# A nanobody against a Marinococcus RiboL-PSP-HEPN domain protein

The nanobody covers a mostly helical surface of the target, a RiboL-PSP-HEPN domain-containing protein from Marinococcus. Tyrosine, methionine and proline side chains lie among histidines and charged residues there, and the nanobody meets them with both its CDR loops and its framework. All structures and outcomes here are computed, so every effect on binding is a prediction rather than a measurement.

Target sequence: MNIDYHLNRAKKMADNYQKLYIIEKYMKESLVNNELESNLYFHEYIPLLNENYFDKSVKMDLYKLIKVRNKICHMEVLDIEEESLLKKCYRDIIKNNINLHSK

Starting nanobody: QVQLQESGGGLVQAGGSLRLTCALSERNDNLAALGWFRQPPGKEREFVASLLWSSGRTHYTDSVKGRFTISRDNAENTLYLQMNSLKTEDTAVYYCAAVVRIPGNPNLYEPYWGQGTQVTVSS

Predicted structure:
């Protein structure tokens, strides 16, 4: 068994999971109405995102991310397009973090 | 697998109305959400409206609030988008979307898309 192959793969999966965790955490923090329950599914948060904090394309990108999220949850390797989408969603979340923390 | 077919697009003058229809191929007990997206000329596809299946909650992008209404029929095999007070900025290809729970796995979901219907709003 090639341990370096498995170690490199594990590092990528951990990085992907970290990005997904940050995306989901900040989606919850971006909701206009703090009275919402925190046990909604990922796809249920997408329409609730406050458009004052995110680019117009963000909800479409997060909708596409549903399938990528499935793969991350099952420890599947992402292809280049899936990784690019995850990174884009992550960058969009980070770009607006000042607004989320301004209070 | 769910198949989605949009209809009702066309050419309309600003201030006019259109009703888009999305027919689902069959009743699906795993349906979680329905929605509409649009792609304006030269732009990325963007969210328009959604309807969450279990709660019945609807949500709209800010630019269409008060003008567009998402709804479903009693049989729940058809999704509608009523578009009133149309503006030239509403010109786009409109896509129906569905989110379906993967059977046997309550935390995994699969998105599906229709082929799109053109809406053109002239001044």
């Amino acid at each position: 068994m090639n341990i370096d192959y498995h170690l490199n793969r594990a590092k990528k999966m951990a990085d992907n999971y970290q990005k997904l965790y940050i995306i989901e955490k900040y989606m919850k923090e971006s909701l206009v109405n703090n009275e919402l329950e925190s046990n909604l599914y990922f796809h249920e948060y997408i329409p609730l995102l406050n458009e004052n904090y995110f680019d117009k394309s963000v909800k479409m990108d997060l909708y596409k991310l549903i399938k990528v999220r499935n793969k991350i949850c099952h420890m599947e390797v992402l292809d280049i397009e899936e990784e690019s989408l995850l990174k884009k969603c992550y960058r969009d979340i980070i770009k607006n973090n000042i607004n989320l923390h301004s209070k | 697998q769910v198949q989605l077919q949009e209809s009702g697009g066309g050419l309309v003058q600003a201030g006019g109305s259109l009703r888009l229809t999305c027919a689902l191929s069959e009743r699906n007990d795993n349906l979680a959400a329905l929605g509409w997206f649009r792609q304006p000329p030269g732009k990325e596809r963007e969210f328009v409206a959604s309807l969450l299946w279990s709660s019945g909650r609807t949500h709209y992008t800010d630019s269409v609030k008060g003008r567009f209404t998402i709804s479903r029929d009693n049989a729940e095999n058809t999704l509608y988008l009523q578009m009133n007070s149309l503006k030239t900025e509403d010109t786009a290809v409109y896509y129906c979307a569905a989110v379906v729970r993967i059977p046997g796995n309550p935390n995994l979901y699969e998105p599906y898309w229709g082929q799109g219907t053109q809406v053109t709003v002239s001044s």

Numbering is sequential along each chain, with no antibody scheme. Each mutant is built on the best design so far and compared with it, beginning with the starting nanobody.

## The CDRs along the target's helices

The first mutant combines V99->M and N107->W in CDR3, and is predicted to bind far worse. V99 rests against target H43 and Y63, while N107 only grazes target Y41 and R69. The mutant has no reliable pose. Both replacements are larger, so crowding is plausible, but neither can be singled out.

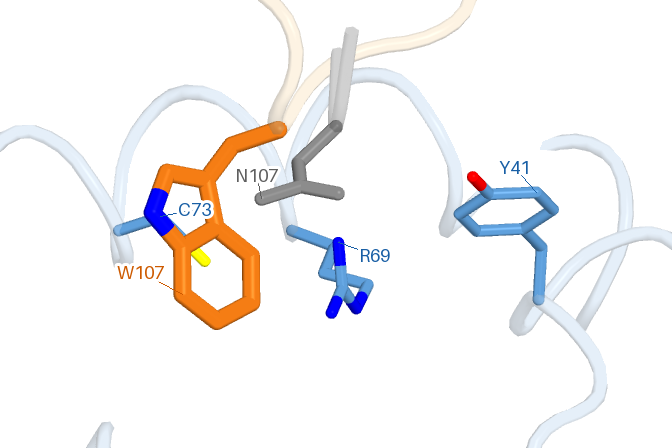
N107->W, overlaid on the earlier pose near target Y41, R69 and C73, with the old side chain gray, the new one orange and target residues blue. Only one of the repeated predictions is pictured each time, with dashes for its possible hydrogen bonds; the description keeps to bonds found in a majority of the models.

With I102->F in CDR3, predicted binding is much weaker. I102 makes only glancing contact with target N70, and the mutant cannot be placed with confidence. So little contact does not explain the loss; the ring might disturb the loop's shape.

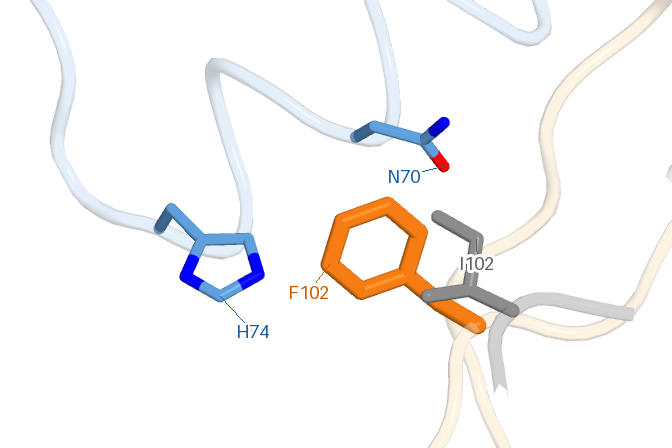
I102->F near target N70 and H74.

Pairing A32->I in CDR1 with L52->M in CDR2 is predicted to weaken binding sharply. A32 sits at the edge of target H43, and L52 lies against target E44. The new binding geometry is uncertain, and either swap could be responsible.

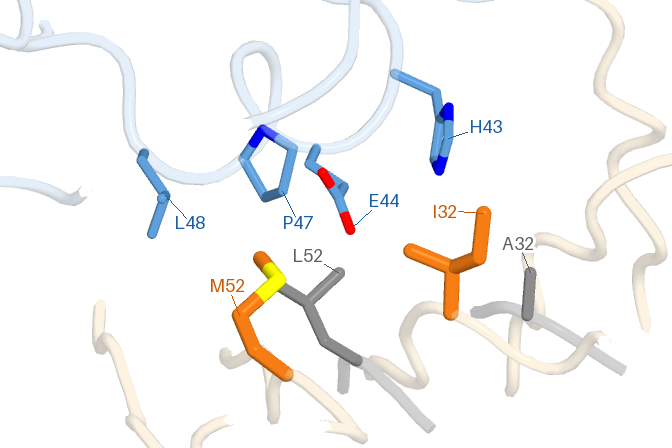
A32->I and L52->M with target H43, E44, P47 and L48.

The CDR3 mutant with P106->M and E110->L is expected to be a far weaker binder. P106 just brushes target Y41, whereas E110 lies along target K67 and forms a salt bridge with it. No dependable pose emerges. Leucine cannot pair with the lysine's charge, and losing proline may also loosen the loop.

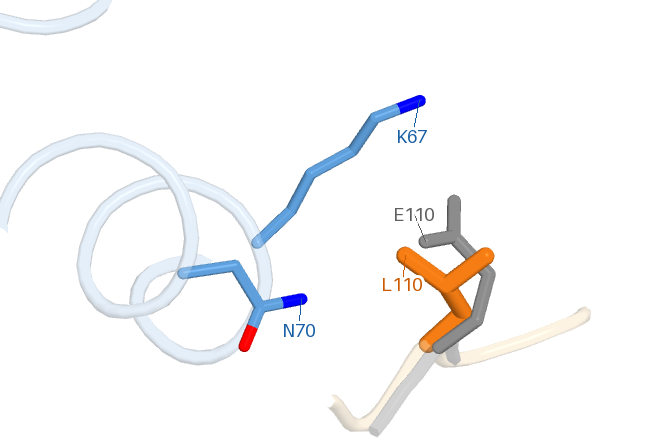
E110->L, overlaid on the earlier pose beside target K67 and N70.

When Y109->F accompanies E110->L, the modelled interaction again gets much weaker. Y109 packs against target Y41 and H43, and its backbone hydrogen-bonds to target N70. Phenylalanine could in principle keep those contacts, but the mutant's placement is unresolved. Suspicion falls on the recurring E110->L, although it is never tested alone.

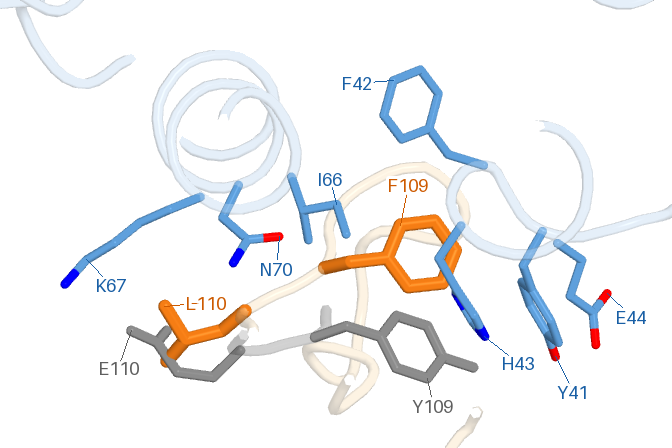
Y109->F and E110->L, overlaid on the earlier pose near target Y41, H43, K67 and N70.

L52->F together with L108->V is predicted to bind far worse. The leucines contact separate patches: L52 meets target E44, and L108 in CDR3 meets target N70 and H74. One side chain grows and the other shortens, and without a trustworthy pose their effects cannot be separated.

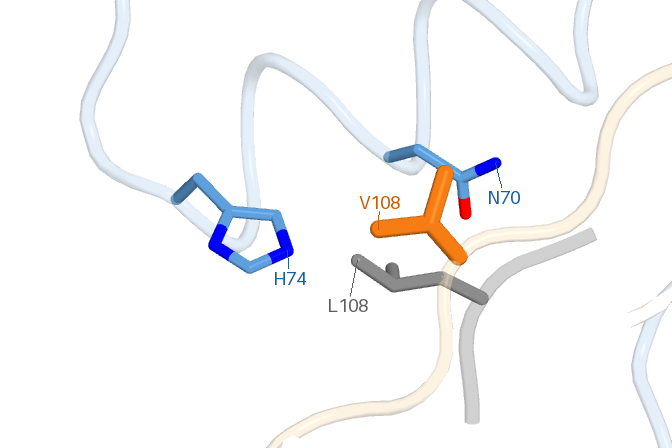
L108->V beside target N70 and H74.

V99->A alone makes predicted binding much weaker. Alanine removes the methyl groups with which valine can reach target H43 and Y63, and the complex no longer models convincingly. Since the mutant containing methionine here also fares badly, this spot may need something close to valine's size and shape.

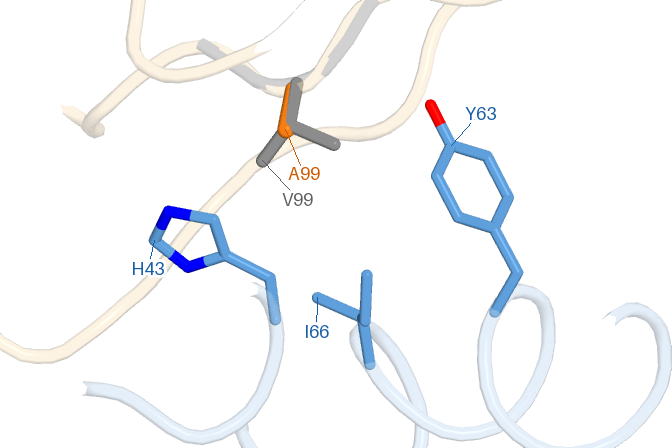
V99->A, overlaid on the earlier pose among target H43, Y63 and I66.

## CDR3 and the patch around target N70 and H74

N107->T leaves predicted binding about the same. Where asparagine only skims target Y41 and R69, the threonine version makes a backbone hydrogen bond to R69. That bond brings no evident gain, and N107 stays.

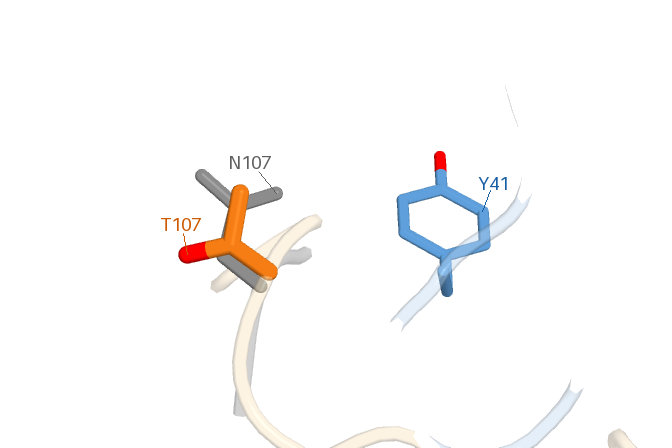
N107->T near target Y41.

Y109->E is predicted to weaken binding greatly. It replaces the ring lying against target Y41 and H43 with a flexible, charged side chain, and no credible pose remains. The likely cost is lost aromatic packing. None of the swaps up to this point is carried forward.

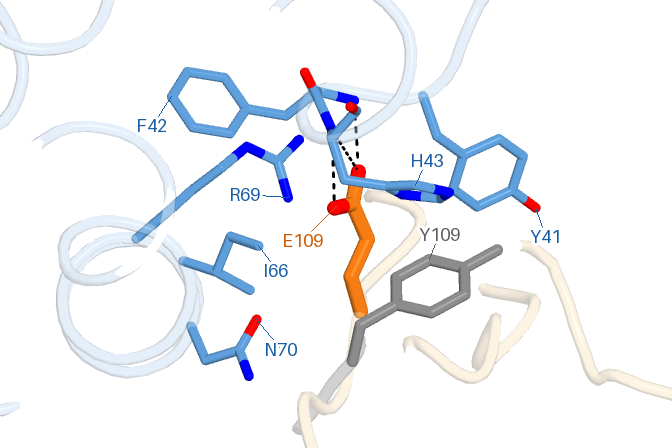
Y109->E with target Y41, H43, I66 and N70.

With L108->R, the modelled interaction gets stronger. Arginine keeps leucine's packing against target N70 and H74, adds a hydrogen bond to H74, and reaches target E76 for a salt bridge. Its long stem and charged tip seem well suited to this polar patch.

Nearby, the nanobody's P106 now rests on target C73 and H74 and hydrogen-bonds to H74 through its backbone, while its E110 stops packing against target K67. This mutant becomes the best design so far.

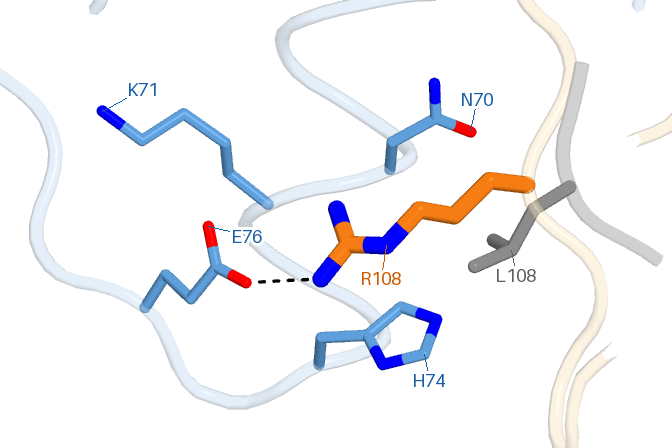
L108->R with target N70, K71, H74 and E76.

## CDR1 at target H43, and neighboring CDR3 positions

The mutant combining A32->S and R108->S is predicted to bind better. At position 32, packing against target H43 gives way to a hydrogen bond. S108 still touches target N70 and hydrogen-bonds to H74, but loses the H74 packing and the E76 salt bridge.

Elsewhere, the nanobody's N105 gains a hydrogen bond to target H74, its E110 packs against target K67 again, and its P106 loses its packing on target C73 and H74. Both swaps are kept. Credit cannot be divided, but the pair evidently does well without the E76 salt bridge.

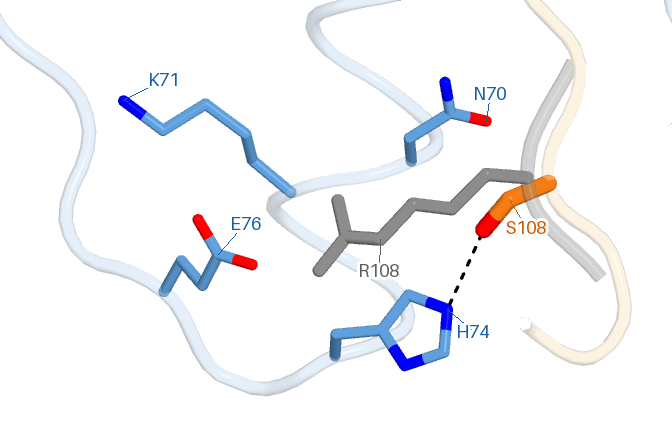
R108->S with target N70, K71, H74 and E76.

Adding A33->M in CDR1 while restoring arginine with S108->R is predicted to strengthen binding further. Alanine hardly reaches target H43, whereas methionine lies against both H43 and P47. R108 recovers the packing on target H74 and the salt bridge to E76, giving up serine's hydrogen bond. The nanobody's S32 also gains packing on target H43, and its E110 loses packing on target K67.

This is now the best design so far. It differs from the earlier R108 design only by S32 and M33, so those two together account for the predicted gain over it.

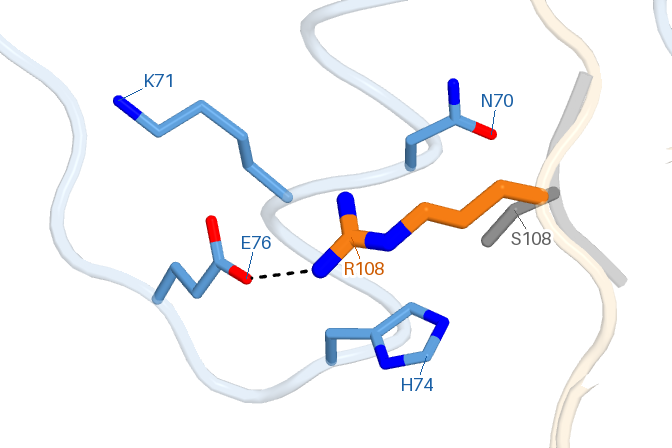
S108->R with target N70, K71, H74 and E76.

M33->R with A98->V is expected to give a much weaker binder, and is dropped. M33 covers target H43 and P47, while A98 in CDR3 has only marginal contact with target Y63. The mutant's pose is unreliable, so charge at 33 and extra bulk at 98 both remain possible causes.

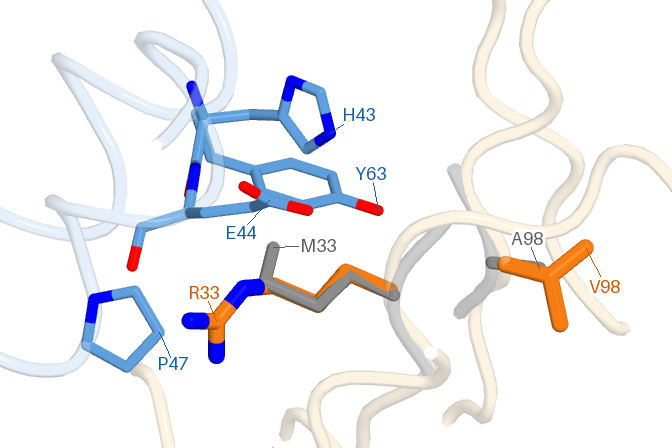
M33->R and A98->V, overlaid on the earlier pose near target H43, E44, P47 and Y63.

A97->T in CDR3 leaves the modelled interaction essentially unchanged. Threonine rests against target Y63 as alanine does, although the nanobody's E110 loses its salt bridge to target K67. A modest increase in size appears tolerable, but A97 stays.

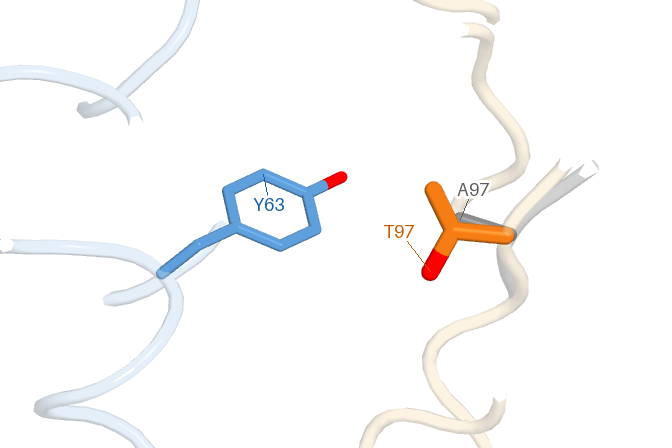
A97->T against target Y63.

For S32->L plus A97->I, predicted binding is far weaker. In the best design so far, S32 hydrogen-bonds to target H43 and E44; leucine keeps only the packing on H43. I97 still meets target Y63, but the nanobody's P111 and W113 lose contact with that ring, and its D62 stops packing against target E51. Lost hydrogen bonds and crowding at Y63 could both contribute, and neither swap is kept.

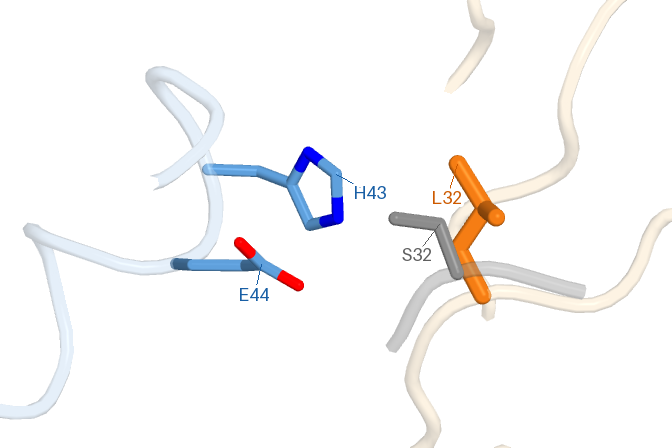
S32->L beside target H43 and E44.

The mutant with M33->Y and R108->M is predicted to bind worse. Tyrosine keeps the contacts with target H43 and P47 and extends to target Y63, which also gains a hydrogen bond from the backbone of the nanobody's Y112. M108 still lies against target N70 and H74 but cannot form the E76 salt bridge. The added contacts do not rescue the pair, and both swaps are discarded.

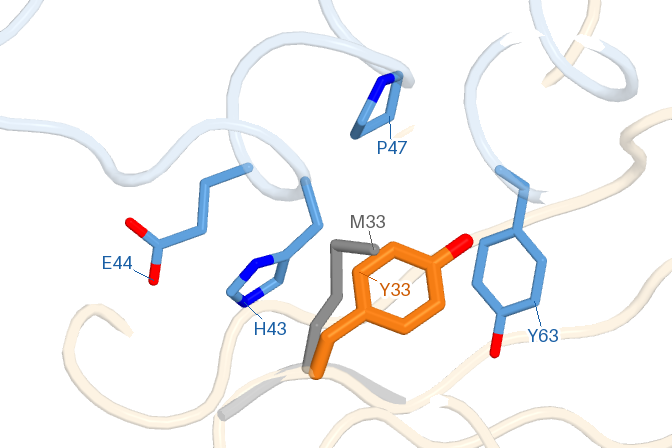
M33->Y with target H43, E44, P47 and Y63.

Combining S32->V and M33->E makes the modelled interaction much weaker. Valine touches target Y41 and H43 but loses serine's hydrogen bonds. Glutamate keeps H43, loses P47, and may sit poorly near the target's acidic E44. The changes spread: the nanobody's R45 leaves target M60, its V99 leaves target Y63, and its F47 shifts from target K59 to Y63. Neither swap is retained.

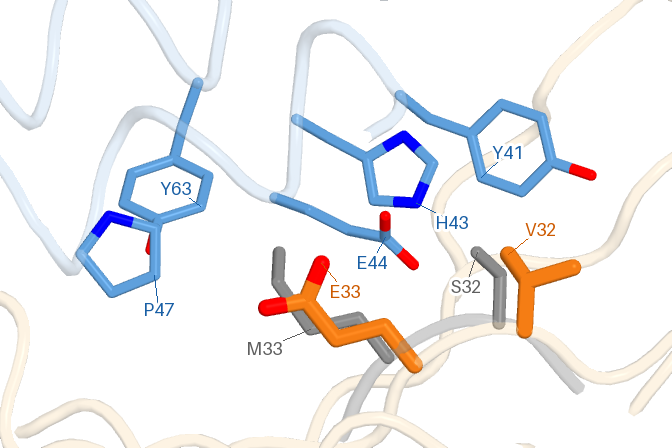
S32->V and M33->E with target Y41, H43, E44, P47 and Y63.

S32->N makes no appreciable difference to predicted binding. Asparagine preserves the hydrogen bonds to target H43 and E44, though not the packing on H43. This suggests that hydrogen bonding matters more here than serine's exact shape. S32 stays.

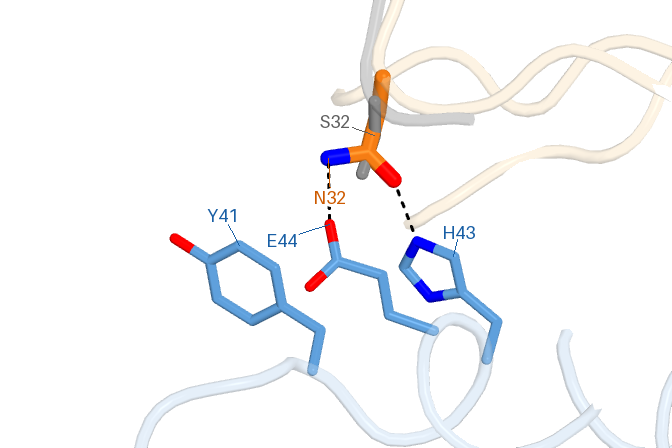
S32->N with target Y41, H43 and E44.

## What this target wants from a binder

The best design overall carries A32->S, A33->M and L108->R. It has a confidently modelled interface and is predicted to bind far better than the starting nanobody.

Final nanobody: QVQLQESGGGLVQAGGSLRLTCALSERNDNLSMLGWFRQPPGKEREFVASLLWSSGRTHYTDSVKGRFTISRDNAENTLYLQMNSLKTEDTAVYYCAAVVRIPGNPNRYEPYWGQGTQVTVSS

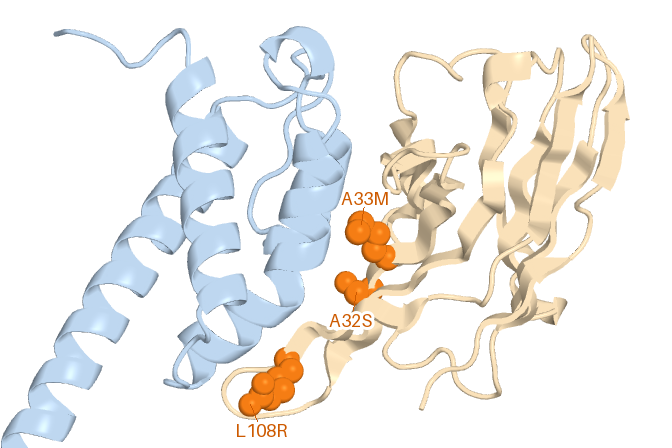
The final complex, with the target pale blue, the nanobody pale orange and the side chains that differ from the start as orange spheres.

The predictions favor a nonpolar surface over target M60 and Y63, supplied by the nanobody's F37, A97, V99, P111 and W113. Keep valine at 99, an aromatic ring at 109 against target Y41 and H43, and a small residue at 97.

Around target H43, E44 and P47, they favor a small hydrogen-bonding side chain at 32, serine or asparagine, next to methionine at 33. Mutants with bulky nonpolar residues at 32 or charges at 33 all model poorly, though always with a second swap present.

Near target N70, H74 and E76, the predictions favor arginine at 108, with serine also workable. The nanobody's E110 pairs with target K67 and its R57 with target E35 and E37, though neither pairing is shown to be essential. Finally, they argue against enlarging I102 to phenylalanine merely because it makes little contact, and give no support to replacing L52 or E110.